Substitutions in a minibinder against a VOC domain-containing protein

A phenylalanine in a loop, set among largely polar neighbours, marked the site studied on the target, a VOC domain-containing protein from Candidatus Cloacimonadota. A 78-residue minibinder faced it with its second and third helices. All structures and outcomes here were predicted by a model, and none was tested experimentally.

Target sequence: MIKHVGLTITDPAEIKNFYQDVLGLNLKKEFTLSKELNQQIFGFYEEVPVTILSNGESEIEIFVTHIPARNNYSHLCIEVDDRKALVKKAKAHKYPCIVIERKFEPLVFIQDSFGNCFEIKDKKGHKLHSI

Starting binder: SKELVRRFERSANPQEQLLFKSALARYADARKADRKAGGKDPEKRARVESILRTLAIQARAGGNEAALEIVRELERQQ

Computed backbone of the complex, before any changes:
């Protein structure tokens, strides 16, 4: 069981613009990671604002600081009640949204402005038909 | 300009293109909404500013000269 995942963005406005407005996550807590703890844990000697968002089941910890280059396979898979509605919202807000049609179920990936990548699946009870 | 966009497309990898072009589209939408409100809605103004910051961050992270020039042109239009 994964309790939470840490992500990095460079501008706190993305918390509202993507995580709240598109992903529908709710603000749970805000705090600042001290430079002493940050140095010990991650190796950066700086204070970093942290925002915790939740969908009620799991938490995403968002660190607001610089981002290193990102060409890798890192992503989160999240389950949602209505994936089709989420895709429509992501497209309306003009965020990257990739839908790949497949034999049983399409693959759906959405990204924020900083390359944080999310695979989107329907919760149990949604069909094998494509979106 | 068209020349700057062509230079960007030639020099940026596919992931850089995806993120930057998506942010440009968001910027265009936000500018339209801000102009429609006559510049009198602080939330719409803040959204324009936040997306412009995103574009600048992306352009610097990629080291792409064409992207940096596009951002400078947008900044002048503010």
């Amino acid at each position: 069981m994964i309790k939470h995942v840490g992500l990095t963005i460079t501008d706190p406005a993305e918390i509202k613009n993507f995580y709240q407005d598109v992903l529908g996550l709710n603000l749970k807590k805000e705090f600042t990671l001290s430079k002493e703890l940050n140095q010990q844990i991650f190796g950066f000697y700086e204070e970093v604002p942290v925002t915790i968002l939740s969908n009620g089941e799991s938490e995403i910890e968002i660190f607001v600081t610089h981002i290193p280059a990102r060409n890798n396979y890192s992503h989160l898979c999240i389950e949602v009640d209505d994936r089709k509605a989420l895709v429509k919202k992501a497209k309306a807000h003009k965020y990257p949204c990739i839908v790949i049609e497949r034999k049983f179920e399409p693959l759906v990936f959405i990204q924020d402005s900083f390359g944080n990548c999310f695979e989107i699946k329907d919760k149990k009870g949604h069909k094998l038909h494509s979106i | 300009s068209k020349e700057l966009v062509r230079r960007f497309e030639r020099s940026a990898n596919p992931q850089e293109q995806l993120l930057f072009k998506s942010a440009l589209a968001r910027y265009a939408d936000a500018r339209k909404a801000d102009r429609k409100a006559g510049g009198k809605d602080p939330e719409k103004r803040a959204r324009v500013e936040s997306i412009l910051r995103t574009l600048a961050i992306q352009a610097r992270a990629g080291g792409n000269e064409a992207a940096l020039e596009i951002v400078r042109e947008l900044e002048r239009q503010q």

Each variant was built on and compared with the reference, the best design so far. Residues belong to the binder unless assigned to the target.

Q15D+R53L+Q58E replaced Gln15, hydrogen-bonded to target Gln111; Arg53, salt-bridged to target Asp11; and Gln58, hydrogen-bonded to the backbone of target Ser113. Predicted affinity was severely compromised, and no reliable pose emerged. Disturbing these polar links together probably cost too much.

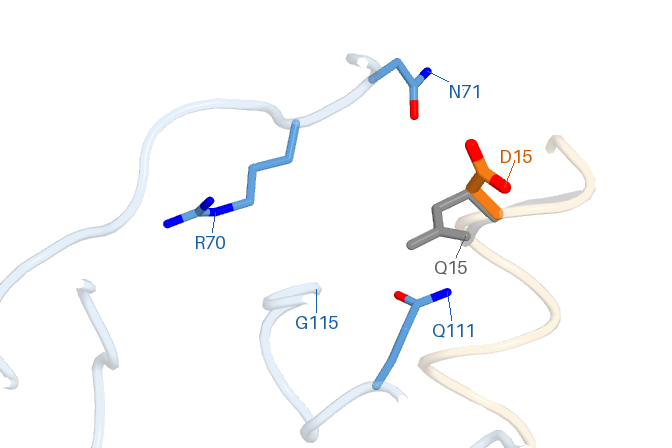
Q15D overlaid on the reference pose, with the old side chain gray, the new one orange, and target Arg70, Asn71, Gln111 and Gly115 blue. Here and below, any dashes link polar atoms that lie close in one sampled model; a bond that most other predictions lack is treated as absent in the text.

L19M+R26K altered helix 2. Leu19 lay against target Gln111 and Gly115, while Arg26 lay along target His93, Lys94 and Tyr95, hydrogen-bonding to the target's Lys94 backbone and Ser113. By the model's reckoning this was a far weaker binder, with no dependable placement. Lysine may have been unable to reproduce the bonding of arginine's flat guanidinium group.

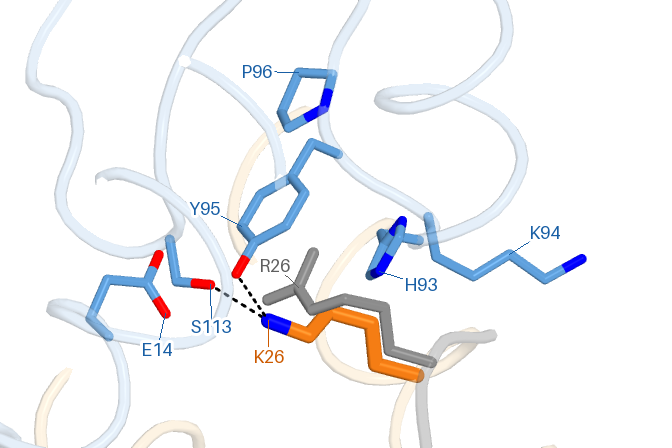
R26K with target His93, Lys94, Tyr95 and Ser113.

R47Y+T54I changed helix 3, where Arg47 hydrogen-bonded to target Asn17 and Thr54 touched target Phe114. The model indicated a stronger interface, and the variant became the reference. Tyr47 rested on target Asn17, Ile54 met target Asp11 and Phe114, and Ile57 also reached that aspartate. Broader packing was a plausible reason, though neither substitution was isolated.

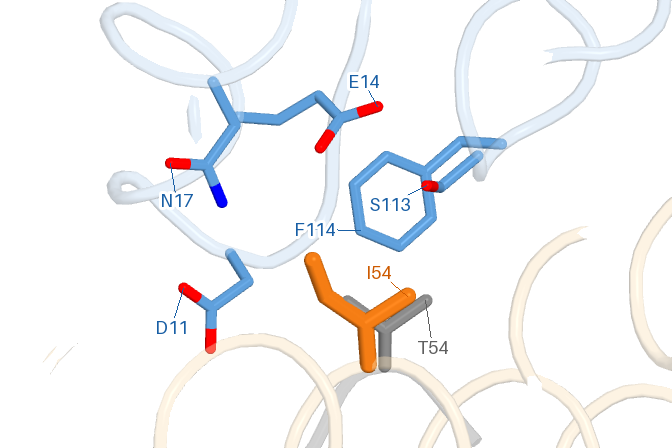
T54I with target Asp11, Ser113 and Phe114.

L18F+I54V modified Leu18, which sat on target Pro96, and Ile54, which touched target Asp11 and Phe114. Predicted affinity fell sharply. Phe18 added target Ile98, Val54 shifted to target Ser113, and Arg53 packed against target Asp11. A rigid ring or the rearranged packing may have fitted poorly here, but the contacts did not explain so large a loss.

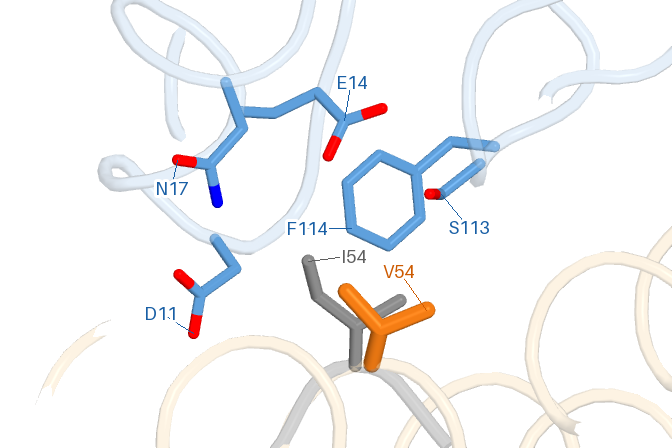
I54V with target Asp11, Ser113 and Phe114.

D29Y+S50A+I57A replaced Asp29, salt-bridged to target Lys94; Ser50, hydrogen-bonded to target Asn17; and Ile57, lying against target Thr10, Asp11 and Phe114. This rendered the binder much less potent in the prediction, and its pose was unresolved. Losing a charge, a hydroxyl and nonpolar bulk probably loosened both helices.

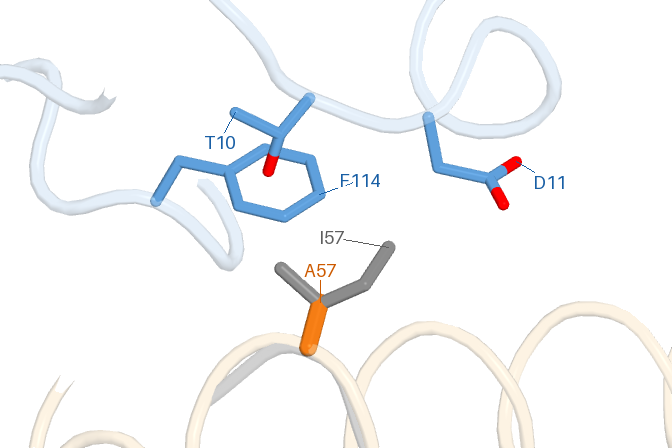
I57A overlaid on the reference pose, with target Thr10, Asp11 and Phe114.

L19N+Y47F changed the residues resting on target Gly115 and Asn17, respectively. The modelled interaction lost much of its strength, leaving no credible complex. Asparagine may have been costly to bury, or the tyrosine hydroxyl may have mattered.

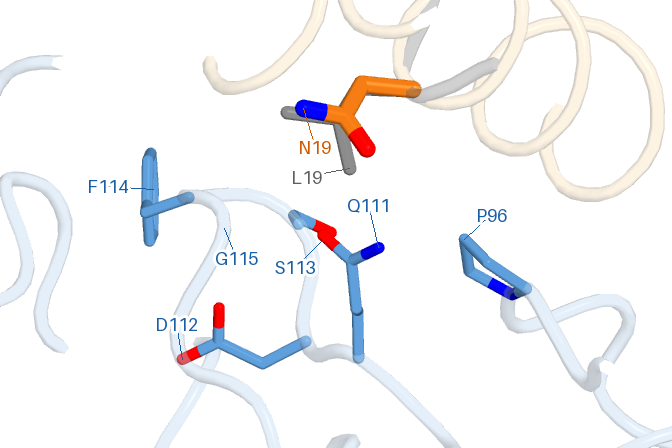
L19N overlaid on the reference pose, with target Gln111 and Gly115.

L18R+Y47R put arginines where Leu18 touched target Pro96 and Tyr47 touched target Asn17. Predicted affinity was essentially unaltered, and the reference stayed. Arg18 lay across target Pro96 and Ile98, Arg47 hydrogen-bonded to target Asn17 while Ser50 stopped doing so, and Ile54 gained target Ser113. Arginine's aliphatic stem apparently could stand in for leucine.

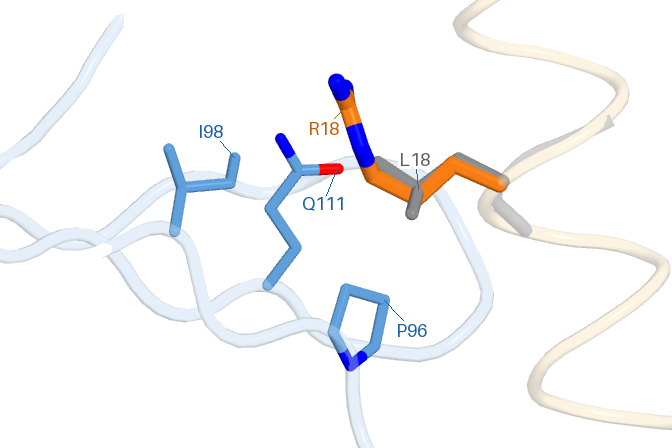
L18R with target Pro96, Ile98 and Gln111.

L18R+E43D+A61D replaced Leu18, on target Pro96, and two helix 3 residues lacking steady target contacts. The model reckoned this a far weaker binder and could not place it reliably. Arg18 had just been tolerated in other company, and the contacts offered no explanation.

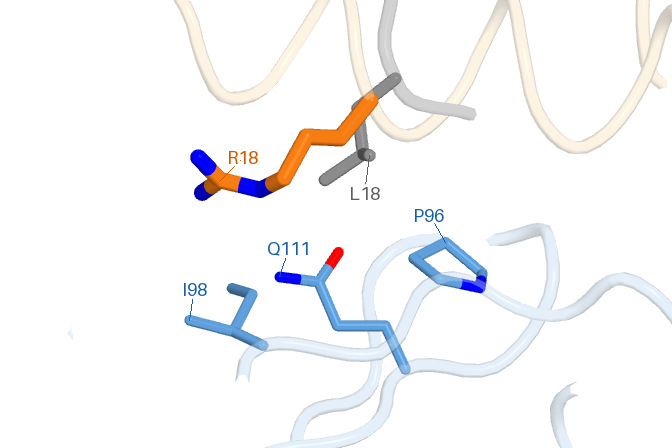
L18R beside target Pro96, Ile98 and Gln111.

R26L+Y47E replaced Arg26, hydrogen-bonded to target Lys94 and Ser113, and Tyr47, on target Asn17. According to the model, the interface weakened greatly and had no settled geometry. Leucine's side chain cannot donate hydrogen bonds, which probably contributed.

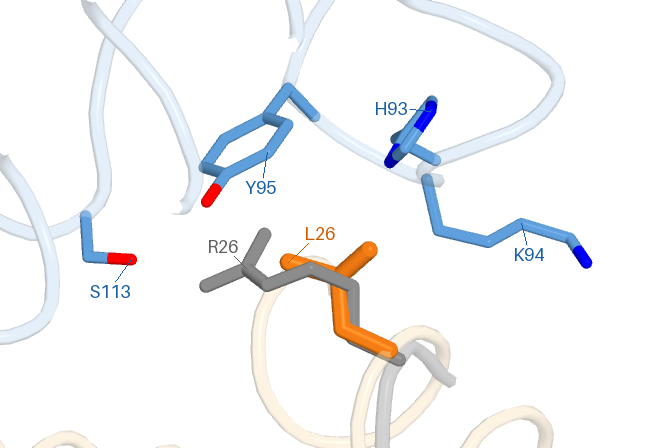
R26L overlaid on the reference pose, with target His93, Lys94, Tyr95 and Ser113.

I54R+I57S modified both isoleucines covering target Asp11 and Phe114. Computed affinity dropped steeply, and no trustworthy pose remained. A charged side chain and a small polar one presumably made poor cover for the aromatic ring.

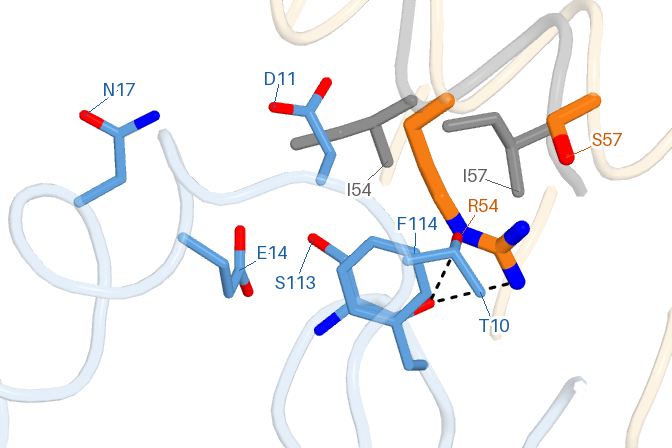
I54R+I57S with target Thr10, Asp11 and Phe114.

Q15Y+A25E enlarged Gln15, hydrogen-bonded to target Gln111, and Ala25, set against target Lys94. The pair left the binder far less potent by prediction, with an uncertain placement. Although glutamate could in principle pair with lysine, either larger side chain may have crowded the interface.

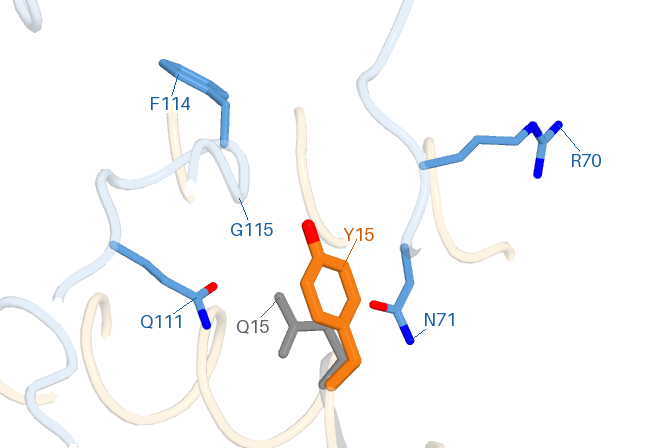
Q15Y with target Arg70, Asn71 and Gln111.

R26S+R53H exchanged the arginine lying along target His93 to Tyr95 and the one paired with target Asp11. The predicted interaction lost considerable strength, and no firm pose was found. The shorter, largely neutral replacements probably could not reach or hold those partners.

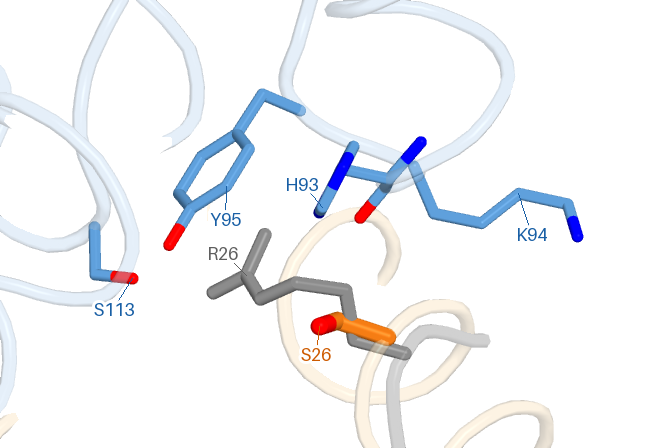
R26S overlaid on the reference pose, with target His93, Lys94 and Tyr95.

L19H+S22N+A25V altered successive turns of helix 2 that touched target Gly115, Pro96 and Lys94, respectively. Modelled affinity was badly compromised, and the binding mode was undetermined. Extra bulk at the two small positions may have held the helix off the target.

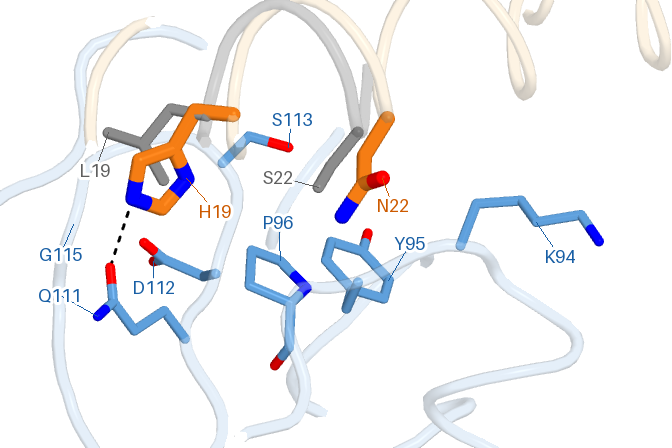
L19H+S22N with target Lys94, Pro96 and Gly115.

L18S+D29E+I57T changed Leu18 on target Pro96, Asp29 on target Lys94, and Ile57 on target Thr10, Asp11 and Phe114. The model judged the variant a much weaker binder and gave no convincing complex. Lost nonpolar packing was a likely cause, though the longer acid could also have contributed.

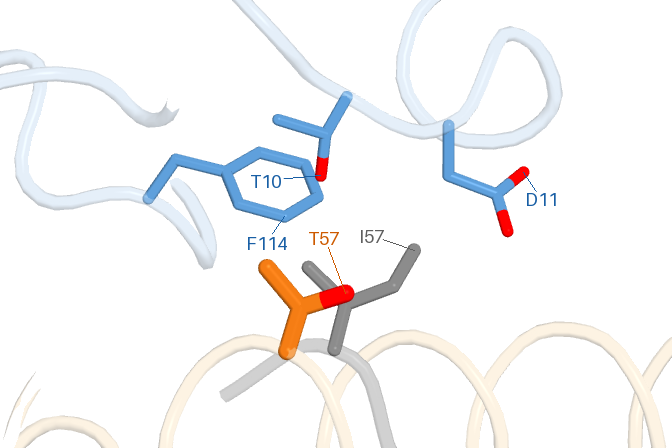
I57T with target Thr10, Asp11 and Phe114.

L18Q+D29F again replaced the leucine on target Pro96 and the aspartate paired with target Lys94. The model reported a greatly weakened interface without a reliable pose. Phenylalanine could not keep the salt bridge, which may have accounted for part of the loss.

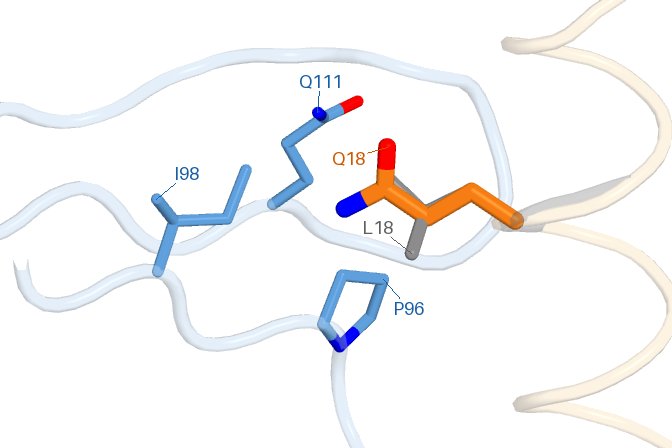
L18Q overlaid on the reference pose, with target Pro96 and Ile98.

L19R+D34L+A61D modified Leu19, on target Gly115, along with Asp34 and Ala61, neither in steady contact with the target. Predicted affinity rose, making this the reference. Arg19 kept target Gly115 and hydrogen-bonded to target Gln111, Asp61 hydrogen-bonded to target His66 and touched target Pro68, and Leu34 found no lasting partner. Leu18 gained target Ile98, Ile54 traded target Asp11 and Phe114 for target Ser113, and Ile57 left target Asp11. New polar links on both helices probably helped, though their shares could not be separated.

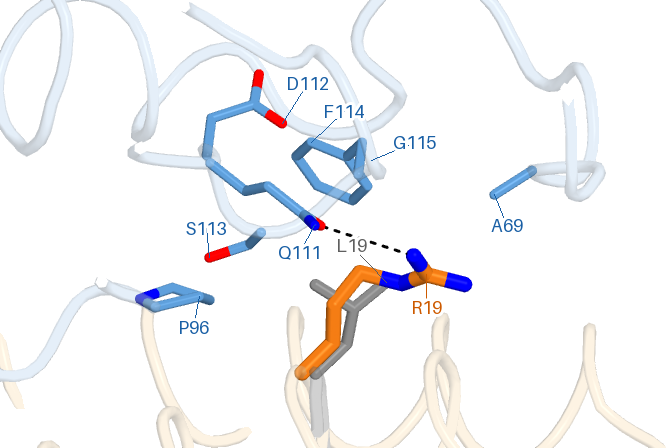
L19R with target Pro96, Gln111 and Gly115.

K36A+Q58F replaced Lys36, which had no steady target partner, and Gln58, bonded to the backbone of target Ser113. This made the binder much less potent in the model, with no well-defined pose. An aromatic ring may have been too bulky beside that target loop.

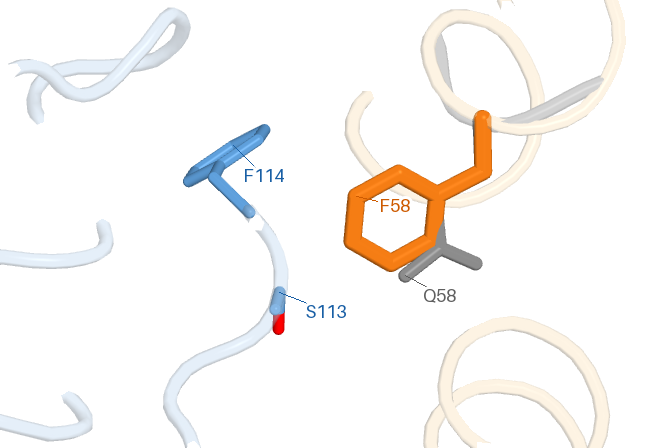
Q58F overlaid on the reference pose, with target Ser113 and Phe114.

R26I+D29E changed the residues holding target Lys94 by its backbone and by its charge. The computed interaction lost a great deal of strength, and the binder could not be positioned reliably. As in every variant lacking Arg26, loss of its hydrogen bonding was a likely contributor.

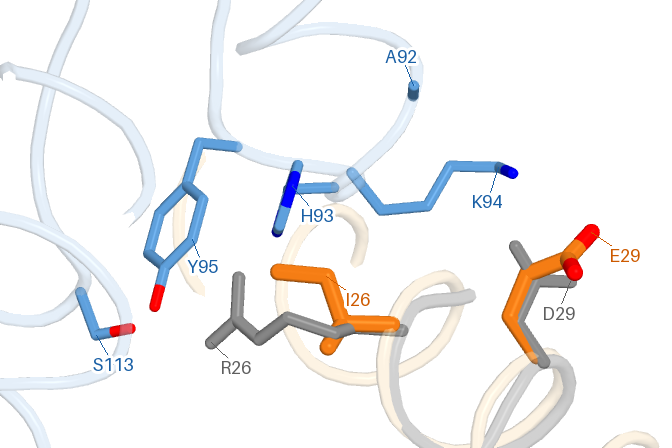
R26I+D29E overlaid on the reference pose, with target His93, Lys94 and Ser113.

I54V+Q58L altered two neighbours of target Ser113, which Ile54 packed against and Gln58 hydrogen-bonded to. Predicted affinity improved, and the variant became the reference. Val54 stayed on that serine, while Leu58 only grazed it. Arg53 added packing against target Asp11 and Asp61 against target His66, whereas Arg19 lost target Gln111 and Gly115. Helix 3 may have seated more snugly. Since I54V had earlier accompanied a large loss, its value could not be judged apart from its companions.

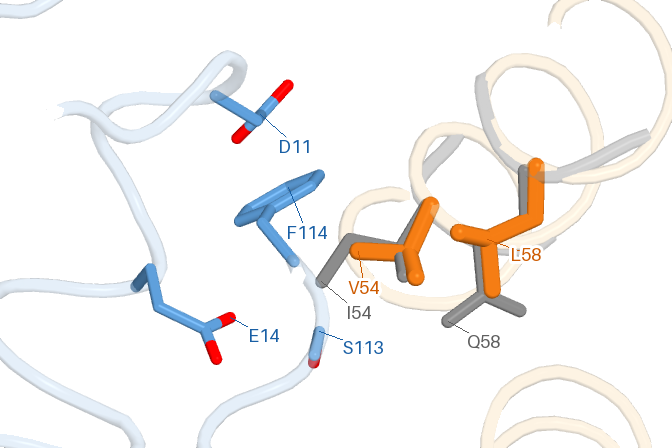
I54V+Q58L with target Asp11, Ser113 and Phe114.

That variant was the best overall, carrying L19R+D34L+R47Y+T54V+Q58L+A61D, and was predicted to bind far better than the starting design.

Final binder: SKELVRRFERSANPQEQLRFKSALARYADARKALRKAGGKDPEKRAYVESILRVLAILARDGGNEAALEIVRELERQQ

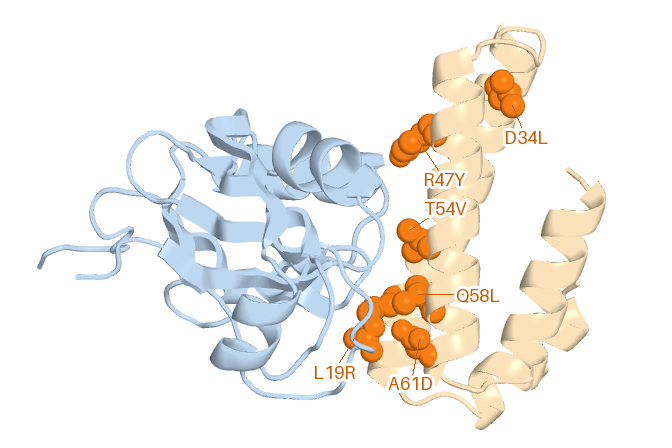
The final complex, with the target pale blue, the binder pale orange, and side chains that differ from the start as orange spheres.

On helix 2, the predictions favored Arg26 bridging the target's Lys94 backbone and Ser113, Asp29 paired with target Lys94, and Gln15 bonded to target Gln111. They also favored small residues at 22 and 25, and leucine or a long aliphatic stem at 18 over target Pro96 and Ile98. On helix 3, they favored Tyr47 and Ser50 at target Asn17, Arg53 paired with target Asp11, Ile57 on target Thr10 and Phe114, a branched aliphatic residue at 54, and Asp61 reaching target His66 and Pro68. The hydrogen bonds from positions 19 and 58 appeared dispensable in the final setting.

The predictions disfavored variants that replaced Arg26, Asp29 or Arg53, shrank Ile57, enlarged positions 22 or 25, or put aromatic rings at 15, 18 or 58. Because substitutions always came in groups, each preference remained an inference from combinations.